The binder covers a broad surface of a bacterial CobW/HypB/UreG nucleotide-binding domain-containing protein, where helices, strands and loops present aromatic and aliphatic patches among charged side chains. It is a 92-residue minibinder that starts out touching this surface mainly through its second and third helices.

Target sequence: MGEQWEAEGEGIPVFLINGFLEVGKSSFIQFTMEQEYFQTEGNTLLLLCEDGEVEYDPIKLAAHHTTPVYMENITDFQEDKLQSLARQYKAERVLIEWNGMWNQDDLYGGPMSEEVLAKQQNREPKYHVSMPKNWFLYQVITILDGSSLKIYLSNMRSFLGQMLRHAELCIVNRCDNLSNEELVDYRRKIRAMGQNAMILLEDKNGEIPQTALPEDLPYDLGQDAITLADEDYGTWFLDCMENPERYLNKEITFSAMILKRKNMPENEFVPGRMAMTCCAEDMTFLGFICKGDKKLIAPFSTRDWAKLTAKVKLEKREEYHGIGPVLHLEKIARTGEIKEPVNF

Starting binder sequence: DYRDFRESRDRVFRLLRNLGNLSDLEQGDFLFLIMQAFRERELIIEILDETIREYGITDRDDRLALFLAIMQAFRDGDFDKLERYIERFFGR

The predicted pose of the binder on its target:
Amino acid sequence: MGEQWEAEGEGIPVFLINGFLEVGKSSFIQFTMEQEYFQTEGNTLLLLCEDGEVEYDPIKLAAHHTTPVYMENITDFQEDKLQSLARQYKAERVLIEWNGMWNQDDLYGGPMSEEVLAKQQNREPKYHVSMPKNWFLYQVITILDGSSLKIYLSNMRSFLGQMLRHAELCIVNRCDNLSNEELVDYRRKIRAMGQNAMILLEDKNGEIPQTALPEDLPYDLGQDAITLADEDYGTWFLDCMENPERYLNKEITFSAMILKRKNMPENEFVPGRMAMTCCAEDMTFLGFICKGDKKLIAPFSTRDWAKLTAKVKLEKREEYHGIGPVLHLEKIARTGEIKEPVNF
Amino acid sequence: DYRDFRESRDRVFRLLRNLGNLSDLEQGDFLFLIMQAFRERELIIEILDETIREYGITDRDDRLALFLAIMQAFRDGDFDKLERYIERFFGR
Repeated sequence: MGEQWEAEGEGIPVFLINGFLEVGKSSFIQFTMEQEYFQTEGNTLLLLCEDGEVEYDPIKLAAHHTTPVYMENITDFQEDKLQSLARQYKAERVLIEWNGMWNQDDLYGGPMSEEVLAKQQNREPKYHVSMPKNWFLYQVITILDGSSLKIYLSNMRSFLGQMLRHAELCIVNRCDNLSNEELVDYRRKIRAMGQNAMILLEDKNGEIPQTALPEDLPYDLGQDAITLADEDYGTWFLDCMENPERYLNKEITFSAMILKRKNMPENEFVPGRMAMTCCAEDMTFLGFICKGDKKLIAPFSTRDWAKLTAKVKLEKREEYHGIGPVLHLEKIARTGEIKEPVNF
Repeated sequence: DYRDFRESRDRVFRLLRNLGNLSDLEQGDFLFLIMQAFRERELIIEILDETIREYGITDRDDRLALFLAIMQAFRDGDFDKLERYIERFFGR
């Protein structure tokens, strides 16, 4: 598709900086604009979606060819208006200081967008958002306040999920009074909502080295056979995906829902769990490819539940574009449904 | 190849939004994109750690700037620009 190269050559990269009020978004943007690697010869449009207390230095903005424009509400995001702003200021780059209480899914899609919610509720959308088609989402960075993160994890998971789903970097600042156990717990929960995000933890002294944090696995990696409690599946899945070598040749026993795709070989299936990363509308199926004796697999259909024992191998698969975890089935038996999705 | 990865990642996010309807699930494509994303993340961290060690970078702001520069290089496919930036800014 030669159009893909031409579209990016004609497109405007969008840098989206997320976070709840007063987490340091403005300071991060000013820091970034001053960095030599971030410099460009073209003009930058800075969309300010939050009436924050941090003032941008107009001298520094001018020195970096950056024009700030206030966006007073989410309905200011209309394709014709945004294209006009880009033309007026000859913008080649857009930075958005996002409002943490606005639905980020409205910009580039997602389960919590007003359009999707209205359809699910059989009502008319309360408002509309349209982004220019040539404004492509280049980078999403999410900044969270470690001192208040517990409250947001308990009460604001829908907004956190929106902020983290597309994040490439999540900076958790103000971690000064968090225990190592809390840091591990928050990192795990953030990783569940933003599986692609690299996570940076900071206190007053700078970055907290993550190699110094304790392993907080609810099972013993020293054992050759591990039986997962139903609530531990998510922790295992994420750790096995990130650190697959630690599981090589281990037997894992767990309960799972069966997924069989139409085109899969008869000796393969995907045992997994539905995970709720932020809300009921943001459900993800977490499972690895499992190989086994087709006689053991044949009695099961998609959405059946089973308790299985499998050995973890690392295998090159086209589905993985490389080496990844493949389960080798040893035992399988029917079991009851686990009604609760995996919660992180 | 980095542009192909980004388009594939957007496709994964579209699939994730439809997981409540298992009829739309494309398991193979989902696993590929997830594993590809983890591979890229490992490379970024590896380059960051090697550069920090090679140049003795200890300042928090310098490490963050380097991190963002590496991420941008992966996005743009322009590692020559990254190498020039590293030499110019940290090579002293």

All structures here are computed, and every gain, loss or lack of change is likewise an estimate, not a measurement. Each design mutates the parent, meaning the best binder so far.

## Design 1: position 82

Q: Binder Leu82, in helix 4, has no steady contact with the target. What does Leu82 to Phe do?

A: The design ranks worse, so Leu82 stays. No reliable bound arrangement is predicted. The larger ring may disturb the binder's own packing, but there are no contacts to confirm a cause.

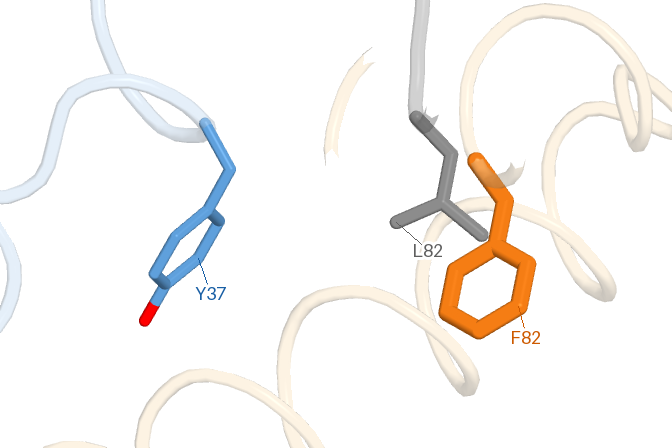
Leu82 to Phe near target Tyr37, with the old side chain gray, the new one orange and the target's residue blue. Each close-up shows one of several predicted models, with close polar atoms joined by dashes; the text follows the consensus of the predictions, so the two can differ.

## Design 2: position 13

Q: In helix 1, binder Phe13 also lacks a lasting target contact. How does Phe13 to Arg fare?

A: Predicted binding is stronger, and this becomes the parent. Arg13 has no steady partner either, but binder Gln36 and Arg39 now reach target His321, so the benefit may be indirect.

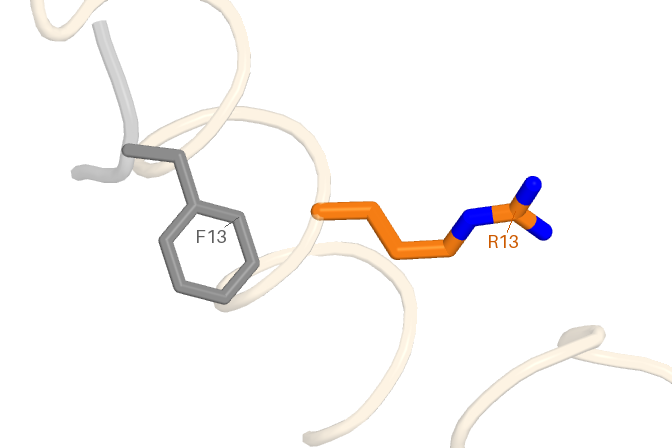
Phe13 to Arg, with the old binder overlaid on the new pose.

## Design 3: position 15

Q: Binder Leu15 makes no consistent contact with the target. What follows from Leu15 to Gln?

A: The ranking is essentially unchanged, and the parent is kept. Gln15 finds no partner. Elsewhere, a contact with target Tyr320 appears while others with Glu319 and His321 disappear.

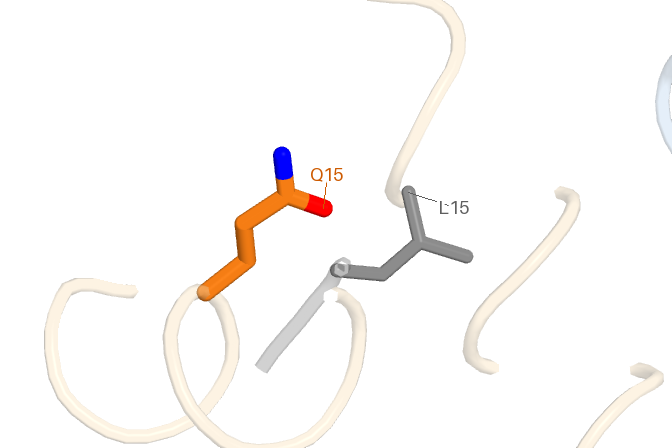
Leu15 to Gln, with the old binder overlaid on the new pose.

## Design 4: position 67

Q: Binder Phe67, in helix 3, rests against target Leu169 and Met198. What happens with Phe67 to Arg?

A: The design ranks far better and is carried forward. In a shifted pose, Arg67 keeps both contacts and forms a salt bridge with target Glu207, which binder Arg63 gives up. Arginine probably suits this spot because its hydrocarbon stem covers the hydrophobic patch while its charged tip reaches the neighboring acid.

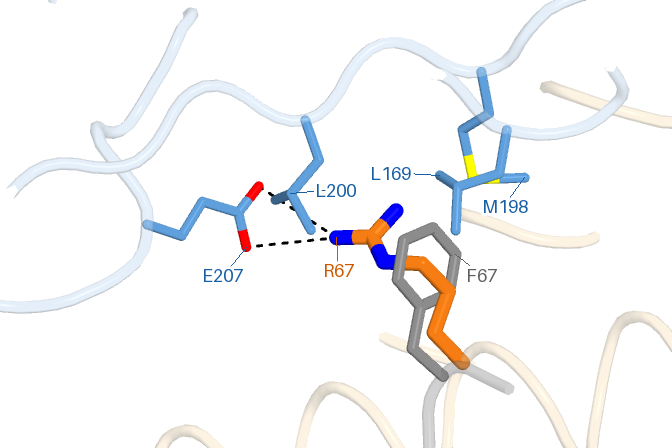
Phe67 to Arg with target Leu169, Met198, Leu200 and Glu207.

## Design 5: position 38

Q: In helix 2, binder Phe38 touches target Leu238 and Met241. What is expected of Phe38 to Gln?

A: It is expected to help, and Gln38 joins the parent. It lies against target Met241 and Glu242, where an amide may suit the acidic neighbor better than a ring does. The pose also moves, bringing binder Asp4 and Phe5 onto target His321, and binder Arg13 onto target Leu137.

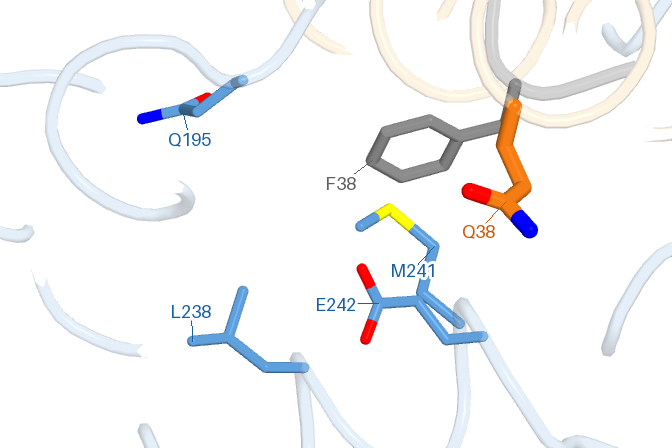
Phe38 to Gln with target Gln195, Leu238, Met241 and Glu242.

## Design 6: position 24

Q: Binder Asp24 contacts target Thr302 and forms a salt bridge with target Arg303. How does Asp24 to His compare?

A: Predicted binding is weaker, so Asp24 remains. His24 holds neither partner, and helix 1 loses contacts as the pose shifts. Removing the negative charge opposite the arginine is the likely cost.

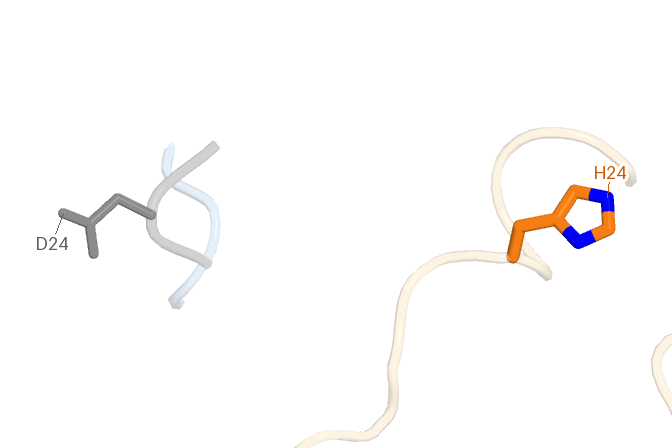
Asp24 to His, with the old binder overlaid on the new pose.

## Design 7: position 28

Q: Binder Gly28 only grazes target Leu259 and Arg261. What comes of Gly28 to Tyr?

A: This ranks worse and is set aside. The ring reaches target Arg261, Met264, Val270, Ile289 and Glu319, but binder helix 1 loses contacts with target His321 and a backbone hydrogen bond to Gly110. Bulk here may keep the rest of the binder from seating well.

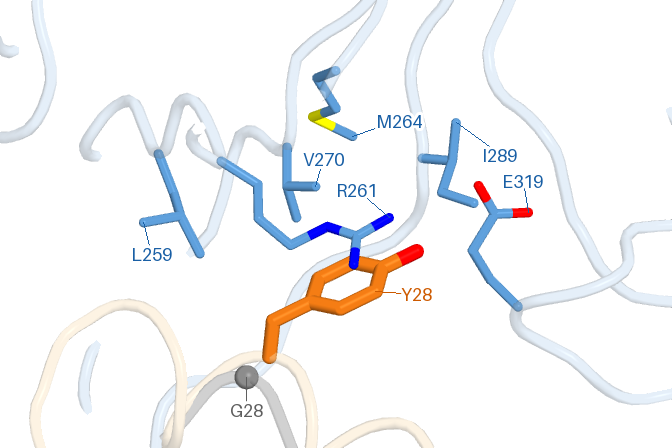
Gly28 to Tyr with target Leu259, Arg261, Met264, Val270, Ile289 and Glu319.

## Design 8: position 36

Q: Binder Gln36 lies along target Glu319, Tyr320 and His321, hydrogen bonding to the Glu319 backbone and to His321. What does Gln36 to Leu do?

A: The mutation is expected to hurt, and Gln36 stays. Leu36 makes no steady contact in the altered pose, probably because its nonpolar side chain cannot replace the amide's hydrogen bonds.

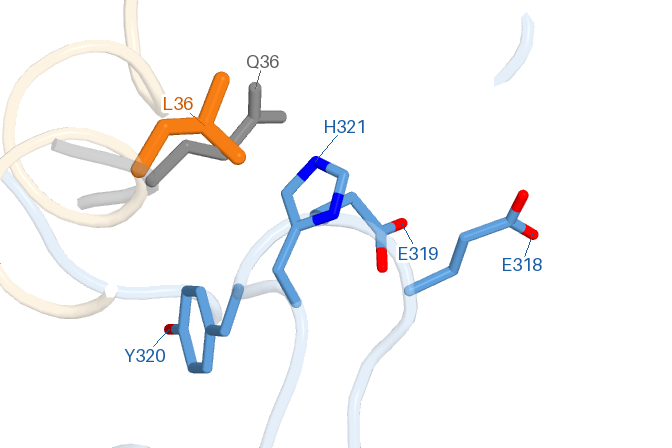
Gln36 to Leu with target Glu318, Glu319, Tyr320 and His321.

## Design 9: position 5

Q: Binder Phe5 leans on target His321. Where does Phe5 to Tyr rank?

A: It ranks worse than the parent, which keeps Phe5. The pose changes and Tyr5 has no lasting partner, while binder Arg13 and Leu16 slip off target Leu137 and Arg165. The added hydroxyl may fit poorly where the plain ring sits.

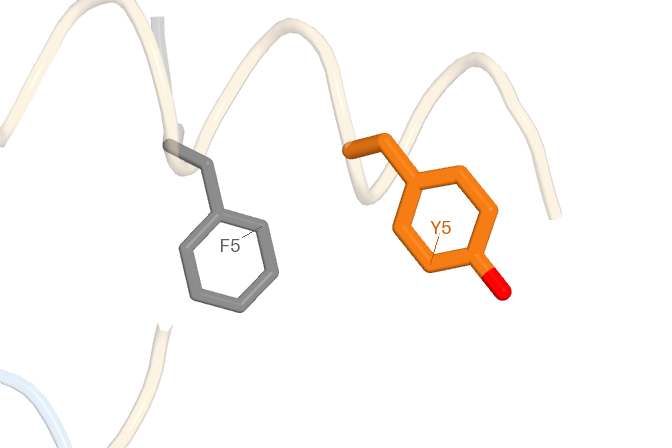
Phe5 to Tyr, with the old binder overlaid on the new pose.

## Design 10: positions 35 and 64

Q: Binder Met35 sits among target Met241, Phe288 and Tyr320, and binder Leu64 meets target Phe28 and Phe31. What if Met35 to Arg is paired with Leu64 to Met?

A: Predicted binding is far weaker, and neither is kept. In a shifted pose, Arg35 trades its packing for hydrogen bonds to the backbone of target Met241 and Ile323. Met64 touches target Phe31 and Ile171 but leaves Phe28. A charge in a hydrophobic site is a plausible cause, though the two effects cannot be separated.

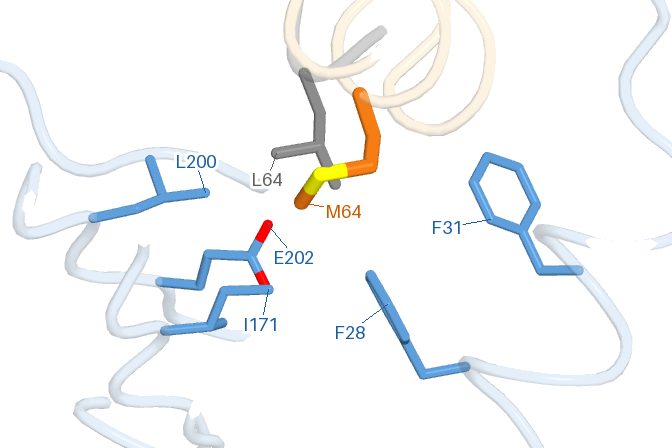
Leu64 to Met with target Phe28, Phe31, Ile171, Leu200 and Glu202.

## Design 11: positions 20 and 72

Q: Binder Gly20, in a loop, brushes target Glu281, and binder Gln72 hydrogen bonds to the backbone of target Tyr37. How do Gly20 to Lys and Gln72 to Tyr fare together?

A: They rank far worse, leaving the parent in place. Lys20 has no steady partner, while Tyr72 meets target Phe15 and Tyr37 and hydrogen bonds to Gln139. The binder moves and sheds helix 1 contacts. Lost loop flexibility, the bulkier ring or both could be responsible.

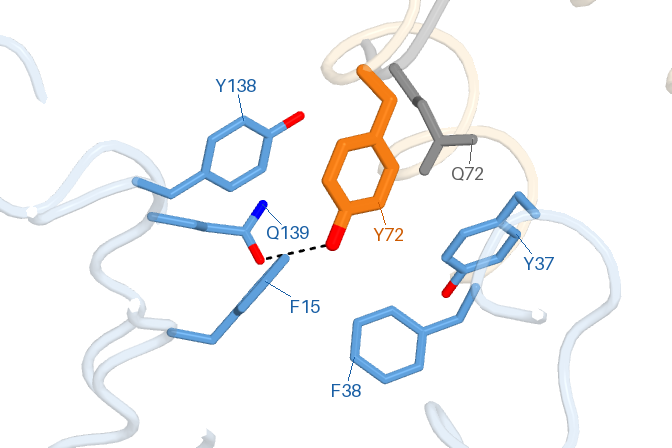
Gln72 to Tyr with target Phe15, Tyr37, Phe38, Tyr138 and Gln139.

## Design 12: position 36

Q: Binder Gln36 still hydrogen bonds to target Glu319 and His321. What about Gln36 to Tyr?

A: Weaker binding is predicted, so the glutamine is retained. The pose shifts, and tyrosine, like leucine, finds no stable contact. Since tyrosine can form hydrogen bonds, the amide's size and geometry probably matter too.

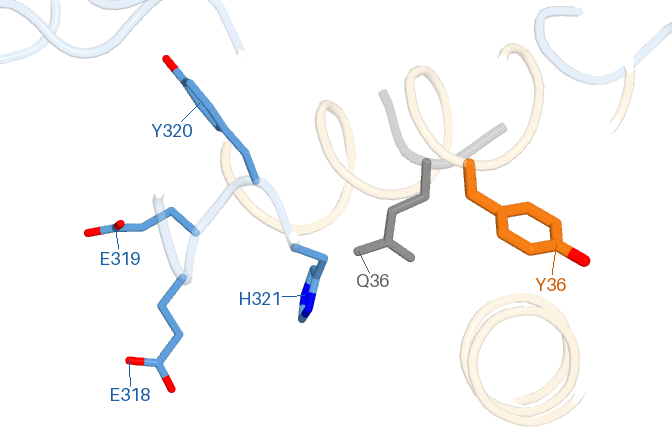
Gln36 to Tyr with target Glu318, Glu319, Tyr320 and His321.

## Design 13: positions 12 and 25

Q: Binder Val12 touches target Asn196, and binder Leu25 scarcely reaches target Arg261. What results from Val12 to Leu with Leu25 to Glu?

A: The pair ranks better, and both enter the parent. Leu12 stays on target Asn196. Glu25 forms a salt bridge and a backbone hydrogen bond with target Arg261, plus a hydrogen bond to the backbone of Lys262. These polar links may explain the gain, but neither mutation is tested alone.

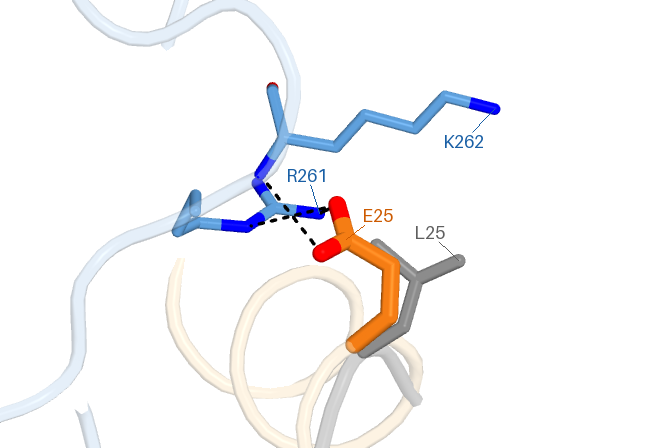
Leu25 to Glu with target Arg261 and Lys262.

## Design 14: position 35

Q: Binder Met35 nestles against target Met241, Phe288 and Tyr320. What does Met35 to Ile do?

A: Predicted binding is about the same, and Met35 stays. Ile35 loses target Met241 but keeps both aromatic partners, suggesting that another hydrophobic side chain can serve here.

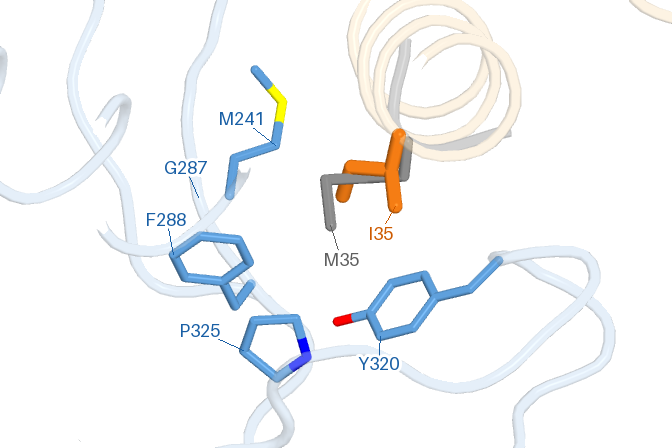
Met35 to Ile with target Met241, Gly287, Phe288, Tyr320 and Pro325.

## Design 15: position 34

Q: Binder Ile34 rests on target Gln195. How does Ile34 to Ser compare?

A: It ranks roughly level with the parent, which is kept. Ser34 only skims target Gln195, binder Gln38 leaves target Met241, and binder Arg9 gains a salt bridge with target Glu168. The lost packing may be minor, or offset by the new bridge.

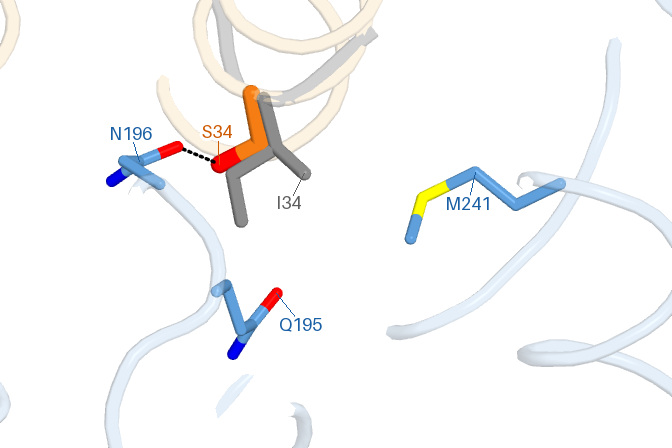
Ile34 to Ser with target Gln195, Asn196 and Met241.

## The best design and what the target favors

Design 13 is the best overall and ranks far better than the start. It carries Val12 to Leu, Phe13 to Arg, Leu25 to Glu, Phe38 to Gln and Phe67 to Arg.

Final binder sequence: DYRDFRESRDRLRRLLRNLGNLSDEEQGDFLFLIMQAQRERELIIEILDETIREYGITDRDDRLALRLAIMQAFRDGDFDKLERYIERFFGR

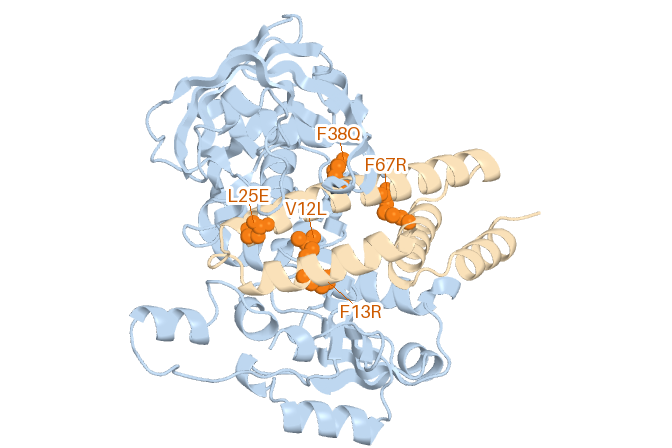
The final complex, with the target pale blue, the binder pale orange and side chains that differ from the start as orange spheres.

The predictions favor charged or polar side chains where the target offers matching partners. The clearest case is binder Arg67, which in the final complex crosses target Met198 and Leu200 to reach Glu207. Binder Asp24 and Glu25 pair with target Arg303 and Arg261, and binder Arg13 ends up paired with target Glu168. Glutamine is favored at binder position 36, for hydrogen bonds to target Glu319 and His321, and at 38, beside target Glu242.

The modelled interface also relies on nonpolar packing: methionine or isoleucine at binder position 35 against target Phe288 and Tyr320, binder Leu64 against target Phe28 and Phe31, and binder Phe5 against target His321.

In the binder, the predictions disfavor histidine at 24, tyrosine at 5 or 28, and leucine or tyrosine at 36. They strongly disfavor Arg35 with Met64, and Lys20 with Tyr72. Most of the lower-ranked designs lose helix 1 contacts, so extra packing at one site appears worthwhile only if the rest of the binder stays seated.